# Shaping a nanobody against a Rhodomicrobium PAS domain protein

The target is a PAS domain-containing protein from the bacterium Rhodomicrobium, and the sequence used here may cover just one domain. The binder is a 113-residue nanobody.

Target sequence: MASEISFRAQVIMREQQELYGYWRACAQSRPLPSRFDIDPIAIPHLLSGLSLLDCGDDLESLRYRLAGTRVGEIYGAEITGRAVFDIGFQHKRDYWRTVYRSVIEDQLPMQGTVRGPAAGREHLLLIWLRLPLSGLSGKVERILGYDAAVPATFAHGAPQAHIVGERVEKRRARL

Starting nanobody: EVQLVESGGGVVQPGGSLRLSCVASRILNWDSKMAWYRQTPGNQRDWLATIIGPHFPNYADSVKGRFTVSRDNAKNTVYLQMNSLRPEDTALYYCRDEDTGYWGQGTLVTVSS

Modelled complex:
């Protein structure tokens, strides 16, 4: 049975709720903000968990433009400058393709959890948020992310991975 | 078109410090990516440091702890503070706009032994 819990209510971490609220405020009446509407000086306490992705011509071209120190610690590697799909996701590549397709193509904010976000990180549950940013073209050119981790024991009995997306029915009607 | 103008190079003794500046002709946004490189004769340009906006520096291992990249948004200027300079740091230093691919003309740093 599908849950009708709103996207905002399902955002797990307070820092992620704060980032989502900031992102929403920067958009004002628009469906999403542009990368020019964001100024991280307004949210300096979130920088360590923050990431920014460059969107390329396809999903395999996604690349970390920047990542805060917590993000590198979660993945156990320096990830700045690396292609997203070169990170060792193992059996979770299709999971992340689904997420990033929705963020880029449908221009949706997305959130979820992943057990063992990378090889050697099986002890962690990743709690993630991904927010689209438009560029001058009107397409999604950047993806603003926030990552946090807790011990994987907090996910005892939960699914290996979980996704929640914002619904877009009103935006599609406008087209 | 983007123009980049480096300055602050010169002659310094080993153990000394210099501060390089790079003024950009375009407005630098919070997510703009700027970098410093250096080149010795007969070699490729070596990456030293990158800064994204004013908050996200990154460094090559060879200069980590000695060099600091920073940025002044009001001046559209990127800086490289170089401390504990060694003769091996003698090179032509370049600023690069990583978003547009444009290079500056370079500024010469000489560390006399």
């Amino acid at each position: 049975m599908a849950s009708e819990i709103s996207f905002r209510a399902q955002v797990i971490m307070r820092e992620q709720q704060e980032l989502y609220g900031y992102w929403r405020a920067c958009a004002q009446s628009r469906p999403l903000p542009s990368r020019f509407d964001i100024d991280p000086i307004a949210i300096p306490h979130l920088l360590s968990g923050l990431s920014l992705l460059d969107c390329g011509d396809d999903l395999e071209s996604l690349r970390y433009r920047l990542a805060g120190t917590r993000v590198g610690e979660i993945y156990g590697a320096e990830i700045t400058g690396r292609a997203v799909f070169d990170i060792g996701f193992q059996h979770k590549r299709d999971y992340w393709r689904t997420v990033y397709r929705s963020v880029i193509e449908d221009q949706l904010p997305m959130q979820g959890t992943v057990r063992g976000p990378a090889a050697g990180r099986e002890h962690l549950l990743l709690i993630w948020l991904r927010l689209p940013l438009s560029g001058l073209s009107g397409k999604v050119e950047r993806i603003l992310g926030y990552d946090a981790a807790v011990p994987a024991t907090f996910a005892h009995g939960a699914p290996q991975a979980h996704i929640v997306g914002e619904r877009v029915e009103k935006r599609r009607a406008r087209l | 078109e983007v123009q980049l103008v480096e300055s602050g190079g010169g002659v310094v003794q080993p153990g000394g410090s210099l501060r390089l500046s790079c003024v950009a002709s375009r407005i630098l946004n919070w997510d703009s990516k700027m970098a410093w490189y250096r080149q010795t004769p007969g070699n490729q340009r070596d990456w030293l440091a990158t800064i994204i906006g004013p908050h996200f520096p990154n460094y090559a291992d060879s200069v980590k702890g000695r060099f600091t990249v920073s940025r002044d948004n009001a001046k559209n200027t990127v800086y490289l503070q170089m401390n504990s300079l060694r003769p091996e740091d003698t090179a032509l230093y370049y600023c690069r706009d990583e978003d547009t691919g444009y290079w500056g003309q370079g500024t010469l740093v000489t560390v006399s032994s």

The target's site combines helical residues (Arg35, Phe36, Pro40, Ile41, Leu47), strand residues (including Leu50, Leu52, Arg65, Leu66 and Arg142) and loop residues such as Ile38, Glu78 and Thr80. Numbering runs sequentially along each chain, without an antibody scheme.

All structures and changes in binding described here are computed, and none has been measured in the lab. Each mutant is built on and compared with the baseline, the best design so far.

## CDR1 and its neighbors

The first mutant changes binder Trp30 to Ile. The tryptophan lies against target Ile38, Pro40 and Leu52 and hydrogen-bonds to the backbone of Arg35 and Ile38. The substitution is predicted to be severely damaging, and no reliable binding pose emerges. Isoleucine is still hydrophobic, but probably cannot replace the broad ring and its NH donor.

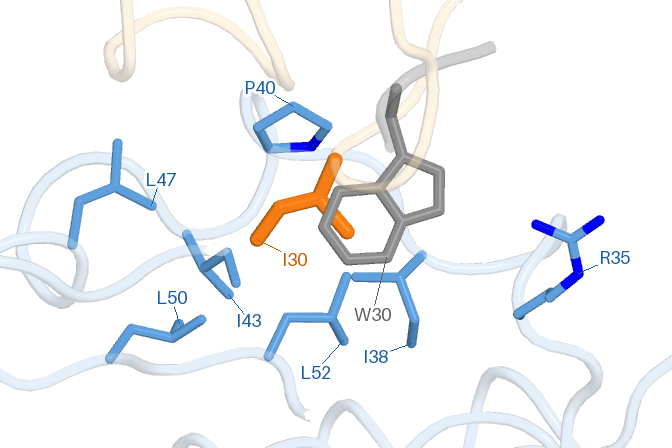
Binder Trp30 to Ile near target Arg35, Ile38, Pro40 and Leu52, with the old side chain gray, the new one orange and target residues blue. The close-ups each come from a single predicted structure, whose polar contacts are dashed; a bond that most other predictions lack is treated as absent in the text.

Next, binder Asn29 goes to Pro, Asp31 to Asn and Phe56 to Val. Asn29 rests on target Phe36, and Phe56 on Leu47 and Leu66. Asp31 forms salt bridges with Arg35 and Arg142, plus a backbone hydrogen bond to Arg65. The trio is predicted to destabilize the complex greatly, leaving its placement uncertain. Lost charge, a constrained backbone and a smaller hydrophobic group could each contribute.

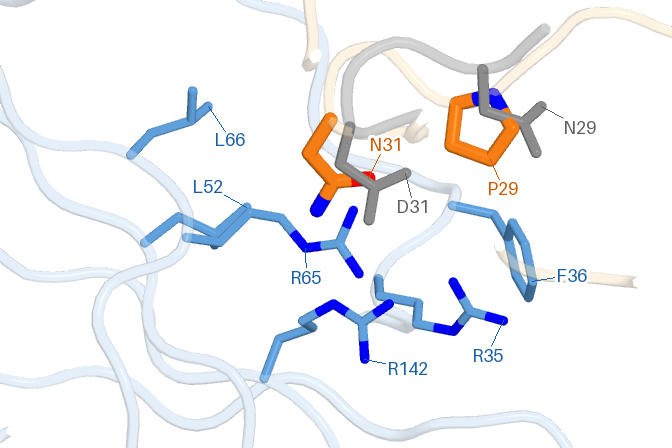
Asp31 to Asn and Asn29 to Pro, with target Arg35, Phe36, Arg65 and Arg142.

Binder Lys33, which only grazes target Arg65, becomes Tyr. This is predicted to be damaging, with no dependable pose. So slight an original contact does not explain the loss.

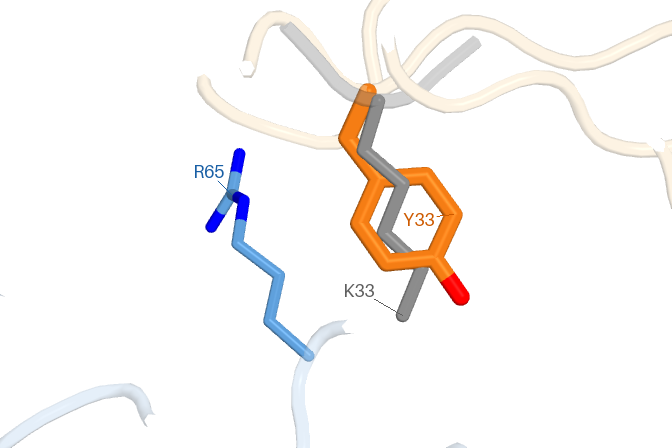
Lys33 to Tyr beside target Arg65.

## CDR2 and the target's leucines

Another mutant takes binder Asn29 to Leu, Phe56 to Ile and Asn58 to Ser. Asn29 meets target Phe36, Phe56 covers Leu47 and Leu66, and Asn58 has no consistent partner. The set is predicted to destabilize the complex, and the pose is unresolved. Isoleucine may cover the leucines less well than a ring, though its effect is not isolated.

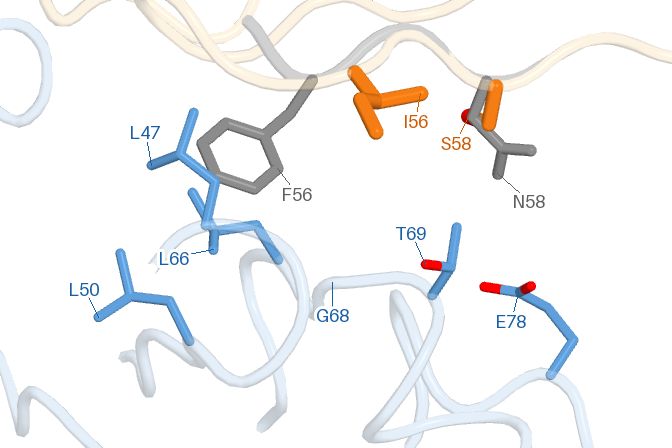
Phe56 to Ile and Asn58 to Ser, overlaid on the baseline pose near target Leu47, Leu66 and Glu78.

Binder Lys33 to Ile, His55 to Ile and Pro57 to Thr come together. Lys33 brushes target Arg65, His55 leans on Leu47, and Pro57 makes no lasting contact. The combination is predicted to be damaging and yields no trustworthy pose. Removing the proline might loosen CDR2, but either other substitution could be responsible.

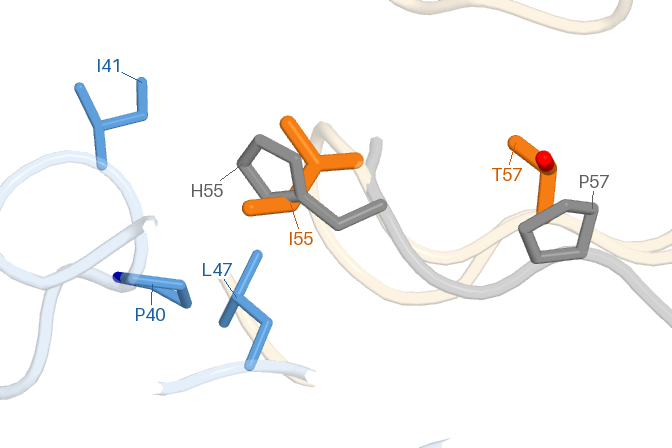
His55 to Ile and Pro57 to Thr, with target Pro40, Ile41 and Leu47.

Binder Ile52, nestled against target Arg65 and Leu66, is shortened to Val. This is predicted to stabilize the complex, and it becomes the baseline. Valine keeps both partners, while binder Phe56 now also reaches target Ala67. Losing one carbon may let the loop settle closer.

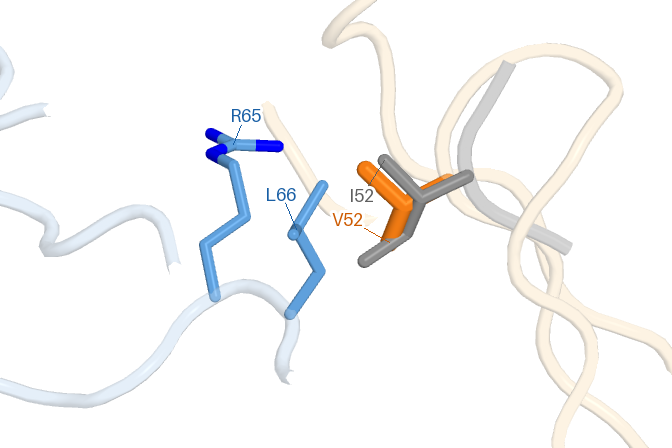
Binder Ile52 to Val against target Arg65 and Leu66.

From there, binder Val52 goes to Leu at the same spot on target Arg65 and Leu66. The change is predicted to destabilize the complex. Leucine still touches both residues, but binder Phe56 loses Ala67. As with isoleucine, the extra bulk may hold the loop off the surface.

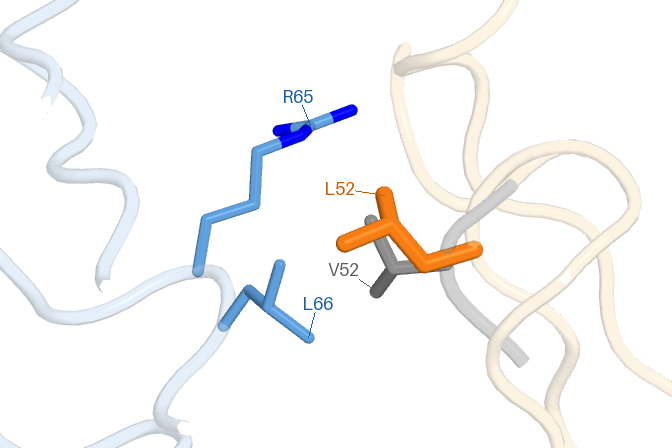
Binder Val52 to Leu against target Arg65 and Leu66.

## Around target Arg65 and Leu66

In CDR3, binder Asp99 forms a salt bridge with target Arg65, and the next mutant changes it to Lys. The charge reversal is predicted to be highly damaging, with no credible pose. It likely turns attraction to the arginine into repulsion.

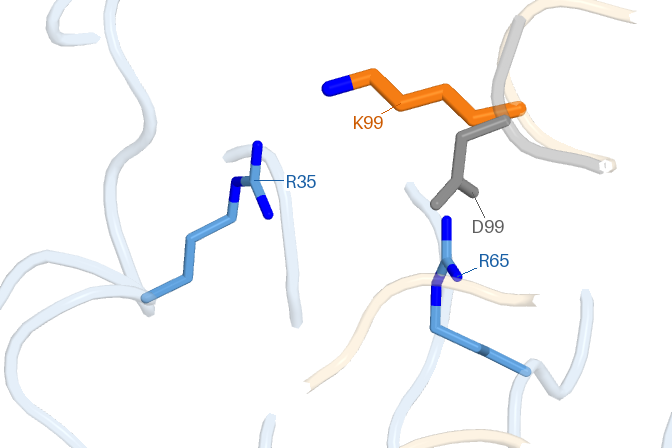
Asp99 to Lys, overlaid on the baseline pose near target Arg35 and Arg65.

Binder Phe56, which spans target Leu47, Leu66 and Ala67, becomes Met. This is predicted to destabilize the complex sharply, and the nanobody has no clear placement. Hydrophobicity alone seems insufficient, perhaps because a flexible chain lacks the ring's flat, rigid face.

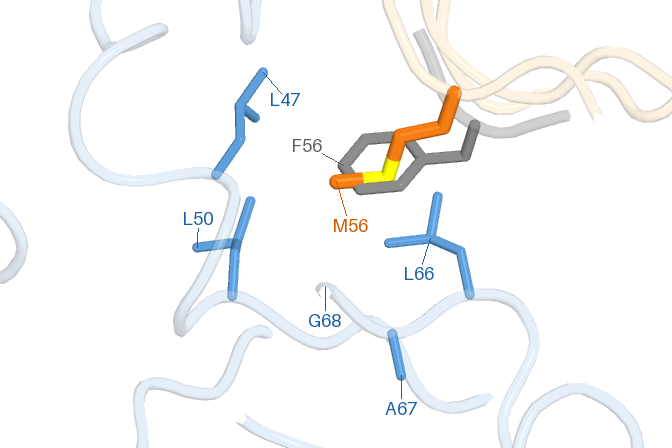
Phe56 to Met among target Leu47, Leu50, Leu66 and Ala67.

The next mutant combines binder Phe56 to Gln, Asn58 to Tyr and Asp99 to Gly. Phe56 sits on target Leu47, Leu66 and Ala67, Asn58 now skims Glu78 and Thr80, and Asp99 pairs with Arg65. Together they are predicted to be very damaging, and no firm pose results. Losing both the ring at 56 and the salt bridge could mask whatever tyrosine does.

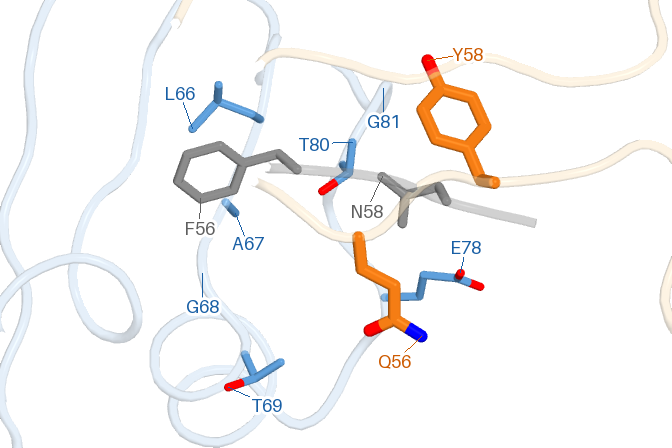
Phe56 to Gln and Asn58 to Tyr, with target Leu66, Ala67, Glu78 and Thr80.

Binder Lys33 to Tyr returns, now on the Val52 baseline, where the lysine still makes only glancing contact with target Arg65. It is predicted to destabilize the complex strongly, again without a reliable pose. The lysine might help shape the binder itself, but the contacts offer no explanation.

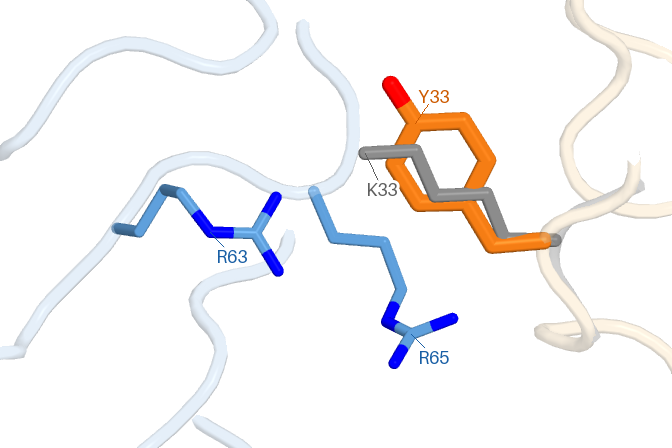
Lys33 to Tyr near target Arg63 and Arg65.

Binder Asp31 to Tyr, Ser32 to Thr and Val52 to Met follow. Asp31 bridges target Arg35 and Arg142, Ser32 lightly touches Arg65, and Val52 contacts Arg65 and Leu66. This mutant is predicted to be severely damaging and finds no convincing pose. Lost charge at 31 and crowding at 52 are both plausible causes.

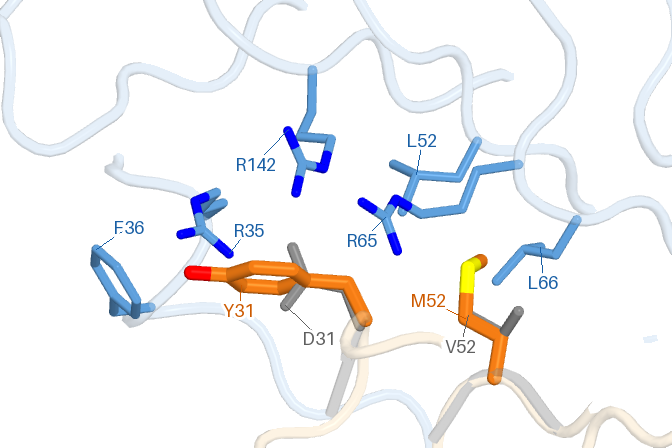
Binder Asp31 to Tyr and Val52 to Met, overlaid on the baseline pose near target Arg35, Arg65, Leu66 and Arg142.

Then binder Val52 goes to His, Phe56 to Gln and Asp99 to Ser. Val52 and Phe56 share target Leu66, while Val52 and Asp99 both meet Arg65. The substitutions are predicted to destabilize the complex substantially, leaving the pose in doubt. Polar groups on a hydrophobic surface and a missing salt bridge probably add up.

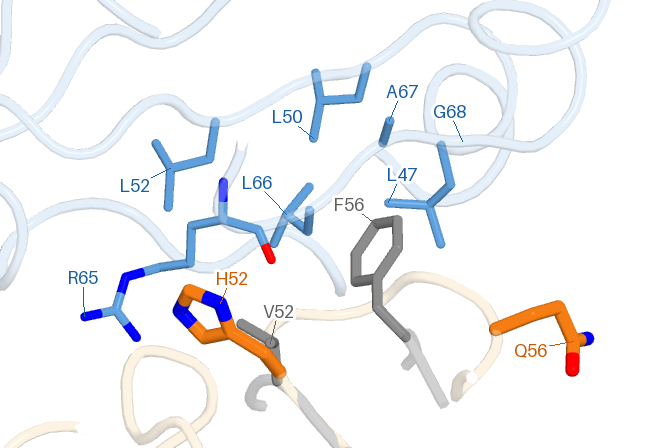
Binder Val52 to His and Phe56 to Gln, overlaid on the baseline pose near target Leu47, Arg65 and Leu66.

## The surface around target Leu47

Binder Asp31 to Gln, His55 to Phe and Phe56 to Trp arrive together. Asp31 engages target Arg35 and Arg142, His55 touches Leu47, and Phe56 lies across Leu47, Leu66 and Ala67. The set is predicted to be heavily damaging, with no settled pose. Glutamine cannot form salt bridges, but this mutant alone cannot separate that loss from the effect of the larger rings.

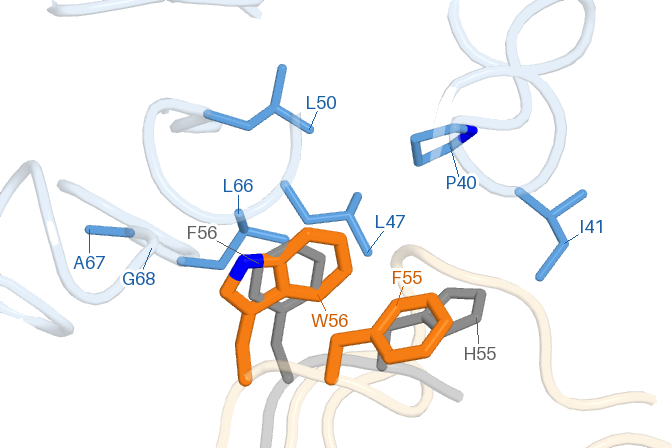
Phe56 to Trp and His55 to Phe, with target Pro40, Ile41, Leu47 and Leu66.

Another trio changes binder Asn29 to Gln, Phe56 to Trp and Asn58 to Phe. Asn29 rests on target Phe36, Phe56 on Leu47, Leu66 and Ala67, and Asn58 just reaches Glu78 and Thr80. The combination is predicted to be advantageous, and all three substitutions enter the baseline.

Gln29 stays on target Phe36. Trp56 gives up Ala67 but covers Pro40, Leu47, Leu50 and Leu66, and hydrogen-bonds to the Leu47 backbone. Phe58 lies against Leu66, Glu78 and Thr80. The rings probably bury more hydrophobic surface, although no single substitution can take the credit.

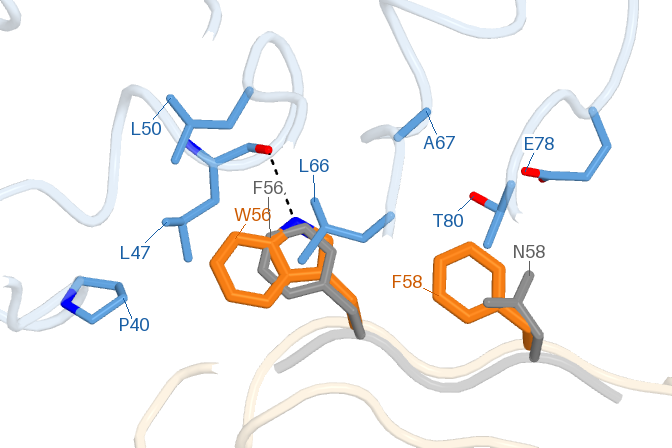
Phe56 to Trp and Asn58 to Phe, with target Pro40, Leu47, Leu50, Leu66, Glu78 and Thr80.

Binder His55, now touching target Pro40 and Leu47, goes to Phe on its own. This is predicted to stabilize the complex and is kept. Phenylalanine retains both contacts and adds Ile41, so a nonpolar ring appears to suit this hydrophobic patch better than histidine. Since Phe55 and Trp56 work together here, Asp31 to Gln is the likeliest reason their earlier combination failed, though positions 29 and 58 also differ.

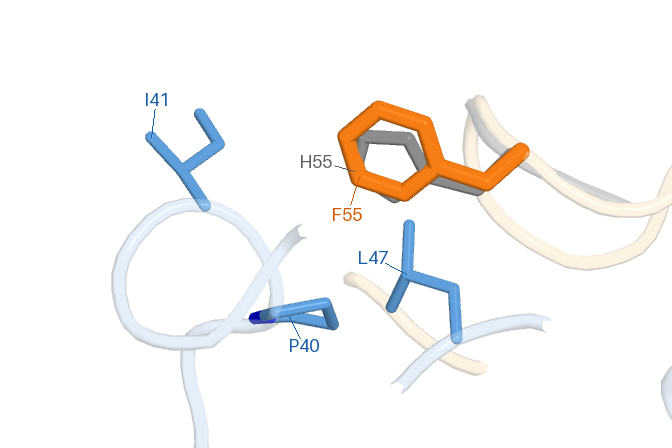
His55 to Phe against target Pro40, Ile41 and Leu47.

## What this target wants

The best design carries Asn29 to Gln, Ile52 to Val, His55 to Phe, Phe56 to Trp and Asn58 to Phe. It is predicted to bind far better than the starting nanobody, with moderate confidence in the modelled interface.

Final nanobody: EVQLVESGGGVVQPGGSLRLSCVASRILQWDSKMAWYRQTPGNQRDWLATIVGPFWPFYADSVKGRFTVSRDNAKNTVYLQMNSLRPEDTALYYCRDEDTGYWGQGTLVTVSS

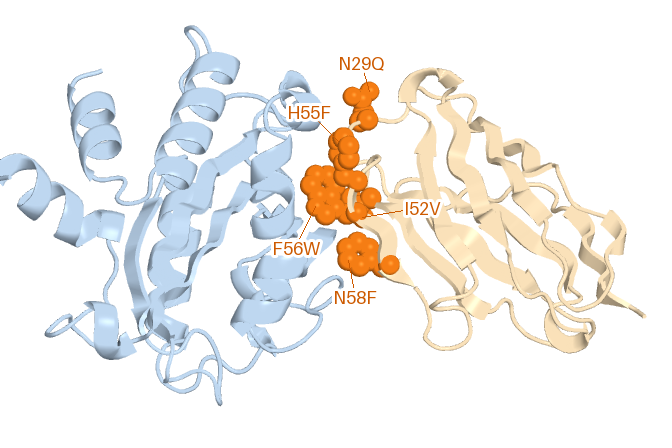
The final complex, with the target pale blue, the binder pale orange and side chains that differ from the start as orange spheres.

The predictions favor aromatic rings on the target's hydrophobic surface: binder Trp30 against Ile38, Pro40 and Leu52, Phe55 on Pro40, Ile41 and Leu47, and Trp56 between Leu47 and Leu66. Phe58 extends that coverage toward Glu78 and Thr80, though it and Gln29 are supported only in combination. Binder position 52 does best with a compact valine.

The target's arginines appear to want acidic partners, with binder Asp99 facing Arg65 and, on less direct evidence, Asp31 facing Arg35 and Arg142. The predictions argue against removing those charges, replacing the rings at 30 or 56 with nonaromatic side chains, enlarging Val52, or swapping Lys33 for tyrosine.